# A nanobody against a DUF302 domain-containing protein

The target was a DUF302 domain-containing protein from Alphaproteobacteria.

Target sequence: MIPEGMTVHSSRHEVAATMDRLVQAVAAHNMSVFARIDHAAAAAKAGLTLRPTELLIFGNPGAGTLLMQAAQSIGIDLPLKALVWEEADGTVWLGFQMPHWLAGRHAIGGHDAILDAMTDALGVLGQAATGHPGQERA

Starting nanobody, numbered sequentially along the chain: QVQLVESGGGLVQPGGSLRLSCVASGFTLSGYLMNWFRQAPGKEREFVAGVRPGGSRTYYADSVKGRFTVSRDDAKNTVYLQMNSLKPEDTGVYYCKRVVYDDEPDLWGQGTQVTVSS

The predicted pose of the binder on its target:
């Protein structure tokens, strides 16, 4: 089940490779990577087991600032986050926060152009990272 | 037409071995994660084993680890499941599945029956 406010893509690549590809795509689109967190490695340091799971914190300060000017509280949800994880059967997912959902959470209205652009960028990043040709293939 | 065809099932005593084959036609296996599932009477299909392209990584359900080995021969467009130390609870219909990447339909084989009983 996909959590509310999250879109997911299946990846043909393993978790680390999917994340490496995502990092490259973020840089190619003039965005910044702020953090890459390996949840499975953190679990191992705590003596626990977690299937491969990595988080990326990334974004564009310009777009983020405009949204925070509308409601500073959205800063708790920015920069955007992507999660890449592996299921028990080997399926790999890449999930993104949905910009419009986040804006709605903070009662932000009237920023559809920015939110649509962010959504489109996430689609392009997702396709590059997962090795899929795109949403419109069907 | 694309399809997966399983073979190699049969009746075997507990502790015995079987090797299942899954032959793909109409597409090339080489780019896909391939999984084996099984379904016991009255139960839902459950994951058994999986193998990534080139055999780079394998996955096993806890109930079969150490007893089953999944492999592939991409030149023969075939996936294998070697089942050793078989138990009655391994009984079921075994299905090969091509793991779906967005917008592709699920592809399952017809299944092959494995029965483990004395």
């Amino acid at each position: 089940m996909i959590p509310e406010g999250m879109t997911v893509h299946s990846s043909r690549h393993e978790v680390a490779a999917t994340m490496d590809r995502l990092v490259q795509a973020v840089a190619a689109h003039n965005m910044s990577v702020f953090a890459r967190i390996d949840h499975a490695a953190a679990a191992a340091k705590a003596g626990l087991t977690l299937r491969p799971t990595e988080l990326l914190i990334f974004g564009n300060p310009g777009a983020g600032t405009l949204l925070m000017q509308a409601a500073q509280s959205i800063g708790i949800d920015l920069p955007l986050k992507a999660l890449v994880w592996e299921e028990a059967d080997g399926t790999v997912w890449l999930g993104f926060q949905m910009p419009h959902w986040l804006a709605g959470r903070h009662a932000i209205g009237g920023h559809d152009a920015i939110l649509d652009a962010m959504t489109d960028a996430l689609g392009v990043l997702g396709q590059a990272a997962t090795g899929h040709p795109g949403q419109e293939r069907a | 037409q694309v399809q997966l065809v399983e073979s190699g099932g049969g009746l075997v005593q507990p502790g015995g071995s079987l090797r299942l084959s899954c032959v793909a036609s109409g597409f090339t296996l080489s780019g896909y994660l391939m999984n084996w599932f099984r379904q016991a009477p009255g139960k839902e299909r459950e994951f058994v084993a999986g193998v990534r392209p080139g055999g780079s990584r394998t996955y096993y359900a806890d109930s079969v680890k150490g007893r089953f080995t999944v492999s592939r021969d991409d030149a023969k467009n075939t996936v294998y499941l070697q089942m050793n130390s078989l138990k009655p609870e391994d009984t079921g219909v075994y299905y090969c599945k091509r793991v779906v990447y967005d917008d592709e339909p699920d592809l399952w084989g017809q299944g092959t029956q494995v029965t483990v009983s004395s």

All structures and outcomes here were computed, and none was measured by experiment.

## Around the target's Asp89 and Glu86

The first trial tested Asn35→Lys/Val100→Gly against the starting nanobody, and the predicted effect on binding was neutral. The binder's Asn35, in CDR1, had hydrogen-bonded to the backbone of the target's Asp89. Lysine kept that bond and added a salt bridge to Asp89 and a hydrogen bond to the target's Thr91. In CDR3, Val100 had only grazed the target's Ser10, and glycine made no steady contact. The pose also shifted, and the binder's Leu33 lost its packing on the target's Gly90, which may have offset the new bonds. The starting design remained the running best.

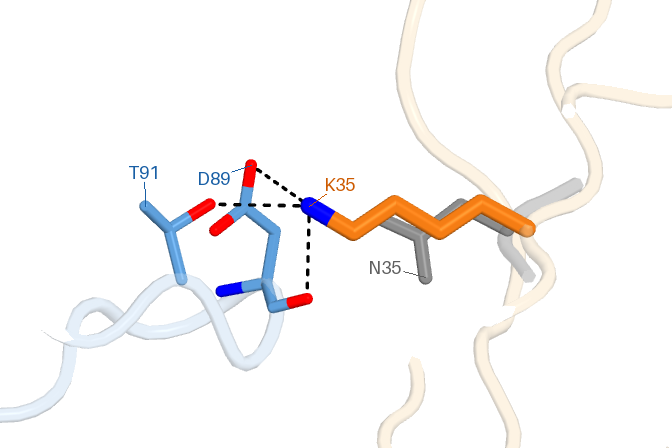
Asn35→Lys beside the target's Asp89 and Thr91, with the old side chain in gray, the new one in orange and target residues in blue. These views use one predicted model apiece and draw its polar contacts as dashes; the text follows the consensus of the predictions, so the two can differ.

In the second trial, Tyr59→Trp appeared to compromise predicted binding severely. The binder's Tyr59, in CDR2, had hydrogen-bonded to the target's Glu86 and packed against Glu86 and Gly90. With tryptophan, the nanobody could not be placed reliably on the target. An indole is bulkier than a phenol and lacks its hydroxyl, so it probably could not fit the space and still reach the carboxylate. The swap was dropped.

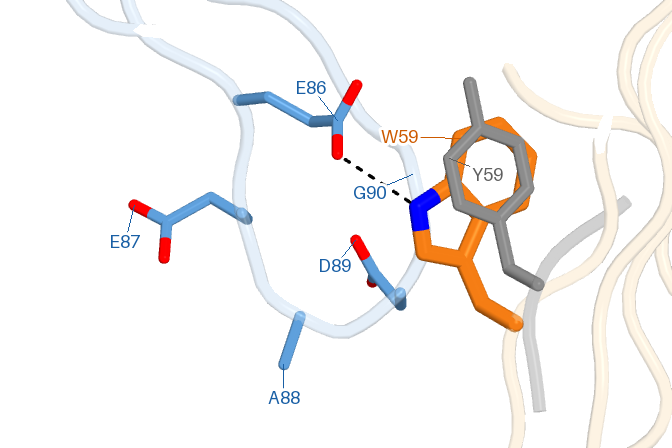
Tyr59→Trp beside the target's Glu86, Asp89 and Gly90.

Under Tyr32→Asp/Asn35→Lys/Val99→Gln, the third trial, predicted affinity went up. In place of asparagine's backbone bond, Lys35 packed on the target's Asp89, formed a salt bridge with it and hydrogen-bonded to Thr91. A long, positively charged side chain is a natural partner for an exposed aspartate. The binder's Tyr32 had made no steady contact, whereas Asp32 brushed the target's Arg12, and Gln99 touched the target's Thr91 as lightly as valine had. The lysine made the most visible difference, but this trial could not apportion the credit. All three swaps were carried into the new running best.

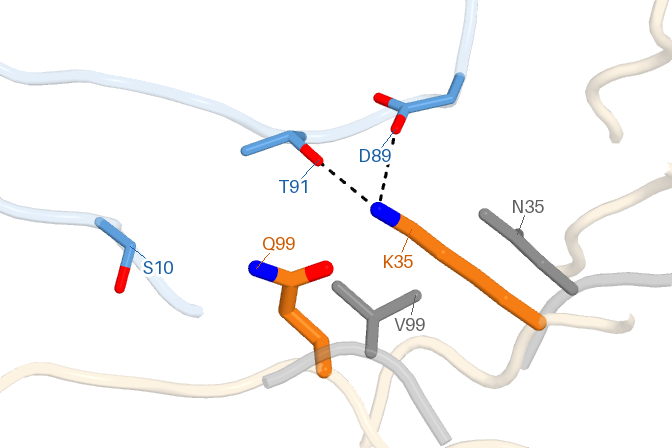
Asn35→Lys/Val99→Gln with the target's Ser10, Asp89 and Thr91.

## CDR1 and CDR2 near the target's Glu14 and Gly90

For the fourth trial, Lys35→Asn/Arg57→Tyr/Gln99→Lys, the prediction was strongly unfavorable. No dependable pose emerged, so only the old contacts could be read. The swaps removed the charge that Lys35 offered the target's Asp89 and the charge that Arg57, in CDR2, paired with the target's Glu86. Gln99 had little contact to lose. Stripping positive partners from this acidic patch was the likely problem, and the running best stayed as it was.

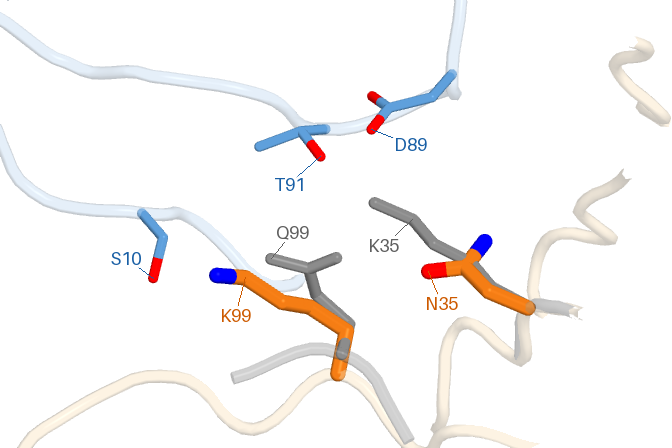
Lys35→Asn/Gln99→Lys, laid onto the earlier design's pose, with the target's Ser10, Asp89 and Thr91.

Computationally, the binder carrying Arg52→Leu/Asp103→His, in the fifth trial, bound far less favorably than the running best. Arg52, in CDR2, had hydrogen-bonded to the backbone of the target's Arg12 and Gly90 while lying against Glu14, tying together separate stretches of the target chain. A leucine side chain cannot donate such bonds. Asp103, in CDR3, had no steady contact at this stage, which made the arginine the likelier loss, though neither swap was tested alone. The variant had no reliable pose and was set aside.

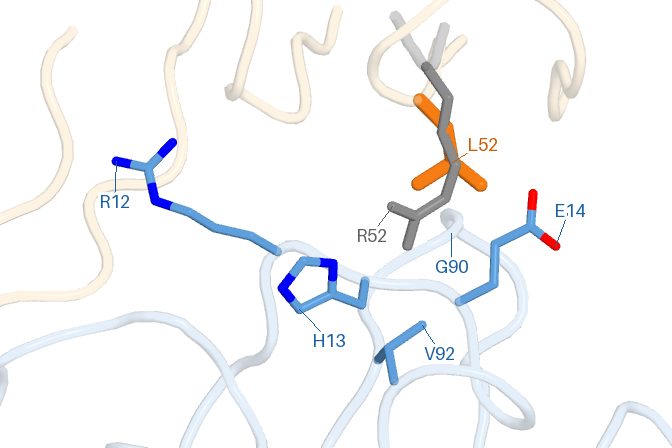
Arg52→Leu among the target's Arg12, Glu14 and Gly90.

The sixth trial, Phe27→Gln/Leu33→Phe, came back with predicted affinity up. Both swaps lay in CDR1. Phe27 had just skimmed the target's Ala138, and glutamine made no steady contact. Phe33 packed on the target's Gly90, as leucine had. Glycine leaves its backbone exposed, and a flat ring may cover that surface better than a branched chain does. Still, the contacts changed too little to explain the gain or assign it to either swap. Both joined the running best.

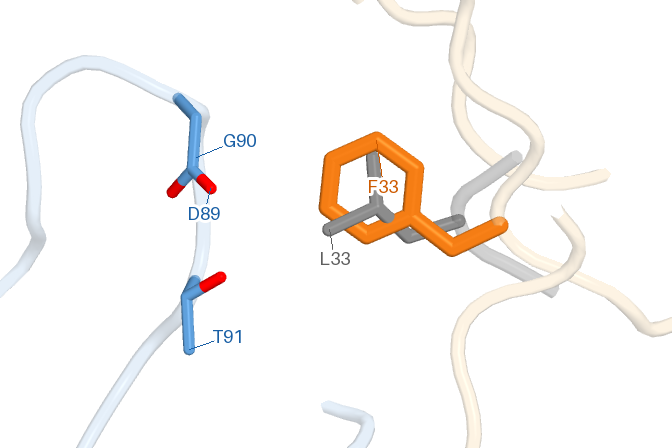
Leu33→Phe next to the target's Asp89, Gly90 and Thr91.

The seventh trial tested Gly31→Leu/Lys35→Val/Tyr59→Arg, and the computed verdict was heavily unfavorable. The binder's Gly31 had made no steady contact, but Lys35 had gripped the target's Asp89 and Thr91, and Tyr59 had bonded to Glu86 while packing across Glu86, Asp89 and Gly90. Valine is too short and nonpolar to stand in for lysine. Arginine could in principle pair with a glutamate, but would hardly pack like the ring. With no trustworthy pose, these explanations remained inferences, and none of the swaps was kept.

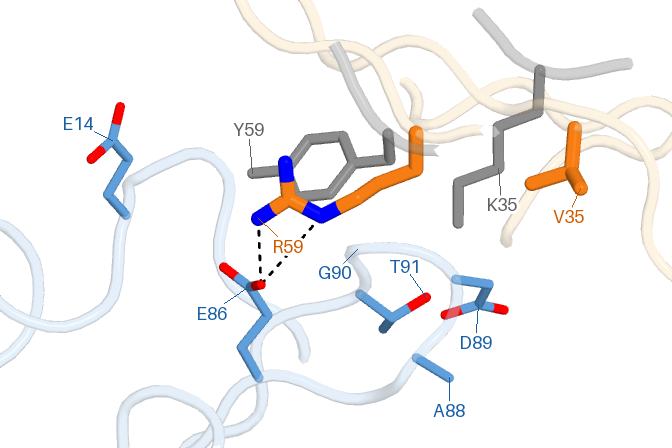
Lys35→Val/Tyr59→Arg with the target's Glu86, Asp89, Gly90 and Thr91.

In the eighth trial, Lys35→Asn/Arg52→Lys/Thr58→Pro appeared to weaken predicted binding sharply, and the pose again became unreliable. The binder lost the lysine that had paired with the target's Asp89. Lysine at position 52 preserved the charge, but not the broad guanidinium group suited to bridging the backbone of the target's Arg12 and Gly90. Thr58 had no steady contact, although a proline there might distort CDR2 between Arg57 and Tyr59. Any of these could have contributed, and the running best was unchanged.

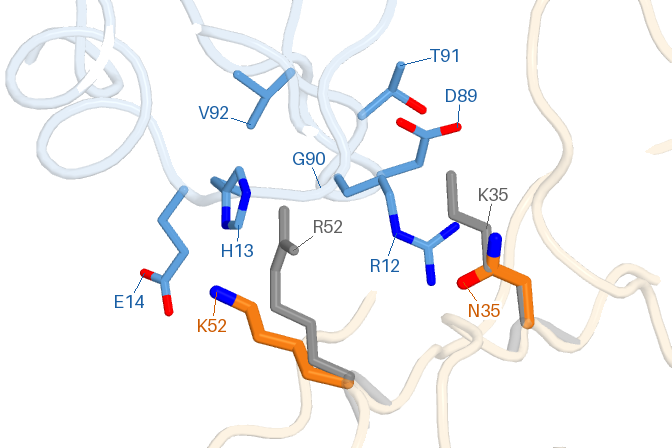
Lys35→Asn/Arg52→Lys, laid onto the earlier design's pose, with the target's Arg12, Glu14, Asp89, Gly90 and Thr91.

## CDR3 along the target's His9 to Arg12

Under Tyr101→Asp, the ninth trial, modelled affinity went down. The binder's Tyr101 had lain across the target's Ser10, Ser11 and Arg12, whereas the small aspartate packed on the target's Gly131 instead. The binder's Asp32 gained a salt bridge to Arg12, but that evidently did not compensate. This stretch seemed to favor a broad ring over an extra negative charge, and the tyrosine stayed.

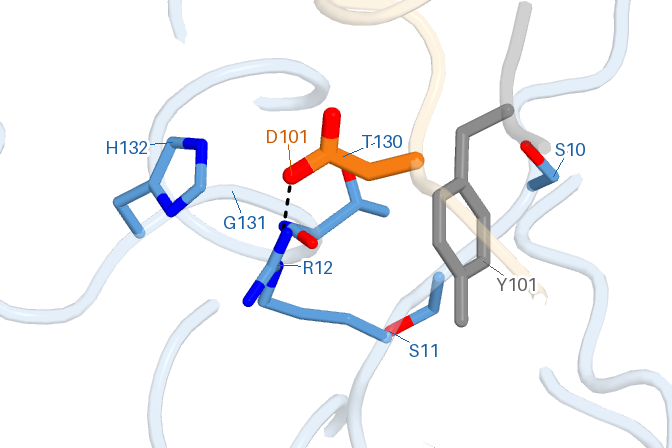
Tyr101→Asp with the target's Ser10, Ser11, Arg12 and Gly131.

For Val100→Gly alone, the tenth trial, the prediction was favorable. The swap only exchanged the binder's faint touch on the target's Ser10 for no steady contact, so the contacts did not explain the result. Glycine may have let CDR3 settle more easily, with Tyr101 and Asp102 immediately downstream. The same swap had been part of the neutral pair in the first trial, so any benefit might depend on the surrounding sequence. Gly100 entered the running best.

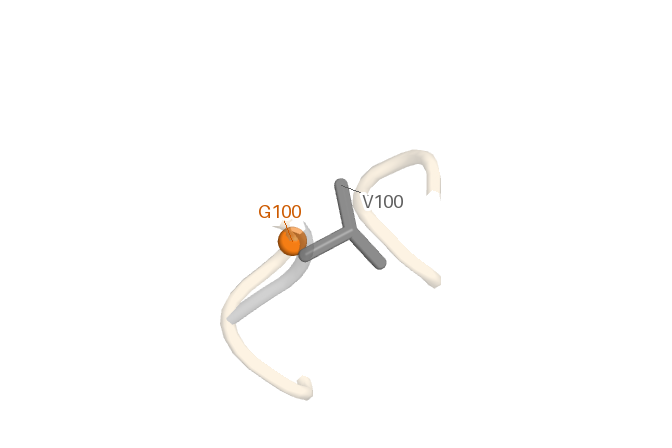
Val100→Gly, with no target residue close enough to be drawn.

Computationally, the eleventh trial's binder, carrying Asp32→Trp/Asp102→Thr, bound less favorably than the running best. Asp32 by now formed a salt bridge with the target's Arg137, while tryptophan found no steady partner. Asp102 had hydrogen-bonded to the target's His9 and Ser10, through side-chain and backbone atoms. Threonine kept the packing on His9 and several bonds to Ser10, but lost the hydrogen bond to His9. Elsewhere, the binder's Glu104 lost its salt bridge to the target's Arg12, and its Asp103 gained a hydrogen bond to the target's Gln127. Removing acids from this basic region was a plausible cause, and neither swap was kept.

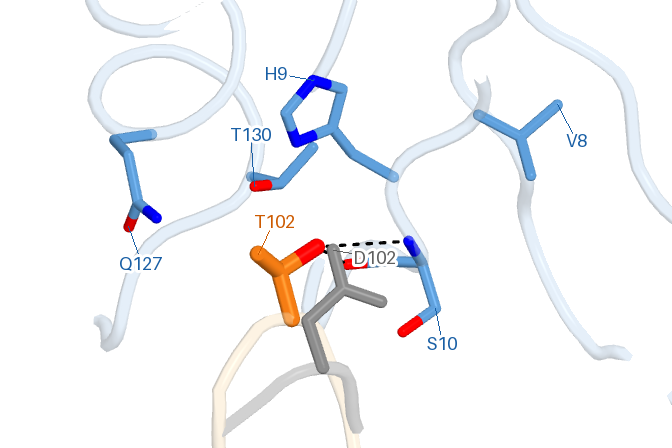
Asp102→Thr beside the target's Val8, His9 and Ser10.

## The target's Arg137 and its acidic patch

The twelfth trial, Asp32→Tyr/Lys35→Asn/Glu104→Ser, came back with predicted affinity far down. The binder's Asp32 had paired with the target's Arg137, its Lys35 with Asp89, and its Glu104 with Arg12 and Arg137. None of the neutral replacements made a steady contact. The pose shifted, and the binder's Tyr101 came off the target's Ser10. Losing charge pairs on both the acidic and the basic side probably left the nanobody poorly anchored. The running best stood.

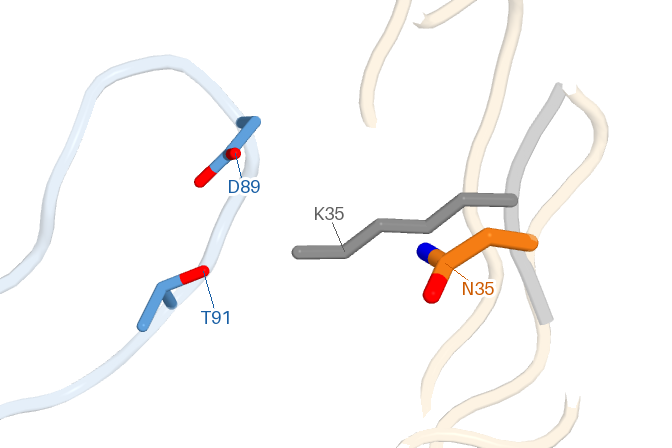
Lys35→Asn with the target's Asp89 and Thr91.

The thirteenth trial tested Asp32→Tyr alone, and the predicted effect was unfavorable. The salt bridge to the target's Arg137 disappeared, and tyrosine, like tryptophan before it, made no steady contact. A new hydrogen bond from the binder's Gln99 to the target's Thr91 did not make up the difference. This suggested that the small acid was useful in its own right, and Asp32 was retained.

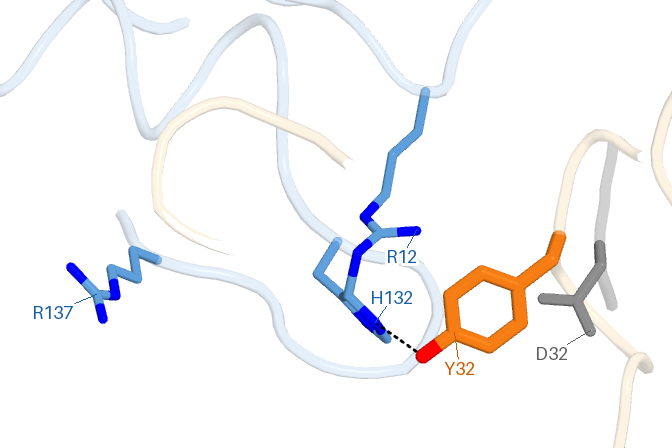
Asp32→Tyr near the target's Arg12, His132 and Arg137.

In the fourteenth trial, Lys35→Asn alone appeared to compromise predicted binding severely. The binder's lysine had supplied a salt bridge, packing and a backbone hydrogen bond at the target's Asp89, along with the bond to Thr91. The shorter, uncharged asparagine only brushed Asp89. Although the starting design had held a pose with asparagine, the running best evidently depended on lysine's reach and charge. Its loss could also account for much of the damage in the fourth, seventh, eighth and twelfth trials, leaving the accompanying swaps hard to judge. Lys35 stayed.

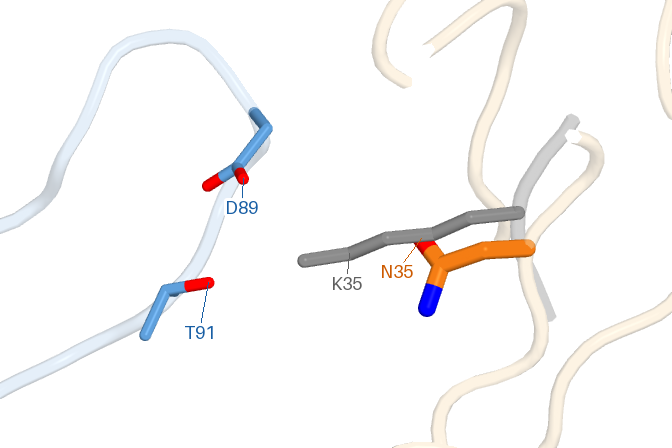
Lys35→Asn with the target's Asp89 and Thr91.

Under Tyr59→Gln, the fifteenth trial, computed affinity went down. The binder's glutamine still packed on the target's Gly90, but lost tyrosine's hydrogen bond to Glu86 and its packing on Glu86 and Asp89. With the bulkier tryptophan also disfavored, the site seemed to suit a ring of tyrosine's size tipped with a hydroxyl. The swap was not kept.

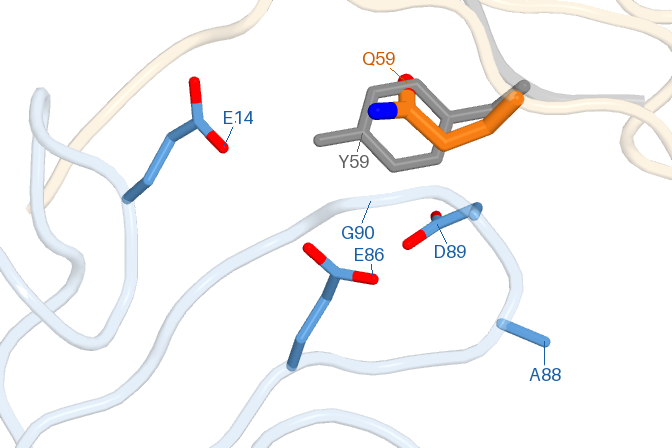
Tyr59→Gln beside the target's Glu86, Asp89 and Gly90.

## What this target wants from a binder

The best design overall came from the tenth trial and carried Phe27→Gln/Tyr32→Asp/Leu33→Phe/Asn35→Lys/Val99→Gln/Val100→Gly. It was predicted to bind far better than the starting nanobody, with a confidently modelled interface.

Final sequence: QVQLVESGGGLVQPGGSLRLSCVASGQTLSGDFMKWFRQAPGKEREFVAGVRPGGSRTYYADSVKGRFTVSRDDAKNTVYLQMNSLKPEDTGVYYCKRQGYDDEPDLWGQGTQVTVSS

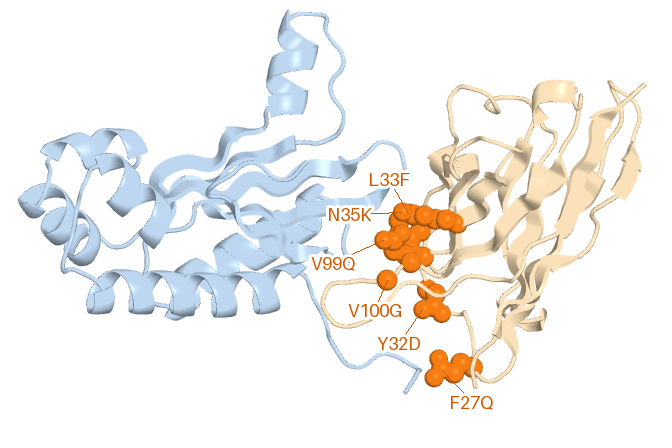
The whole final complex, with the target in pale blue, the binder in pale orange and the side chains that differ from the start as orange spheres.

On the target's acidic side, the predictions favored long, positively charged side chains. The clearest case was the binder's Lys35, reaching the target's Asp89 and Thr91. The binder's Arg57 paired with the target's Glu14 and Glu86, and its Arg52 bridged the backbone of the target's Arg12 and Gly90, although neither arginine was swapped alone.

On the basic side, the predictions favored acids. The binder's Asp32 paired with the target's Arg137, its Asp103 with Arg12, and its Glu104 with both, while its Asp102 hydrogen-bonded to the target's His9 and Ser10. Of these, only position 32 was tested by itself.

Aromatic rings supplied much of the packing. The predictions favored the binder's Tyr59 against the target's Glu86, Asp89 and Gly90, and its Tyr101 across Ser10 to Arg12. Its Phe33 and framework Phe47 covered the target's Gly90 and Asp89, respectively, and glycine at binder position 100 helped without a steady contact of its own. The changes to avoid, on these predictions, were a short, uncharged residue at binder position 35, a bulky aromatic in place of Asp32, a larger ring or a flexible chain in place of Tyr59, and a small acid in place of Tyr101.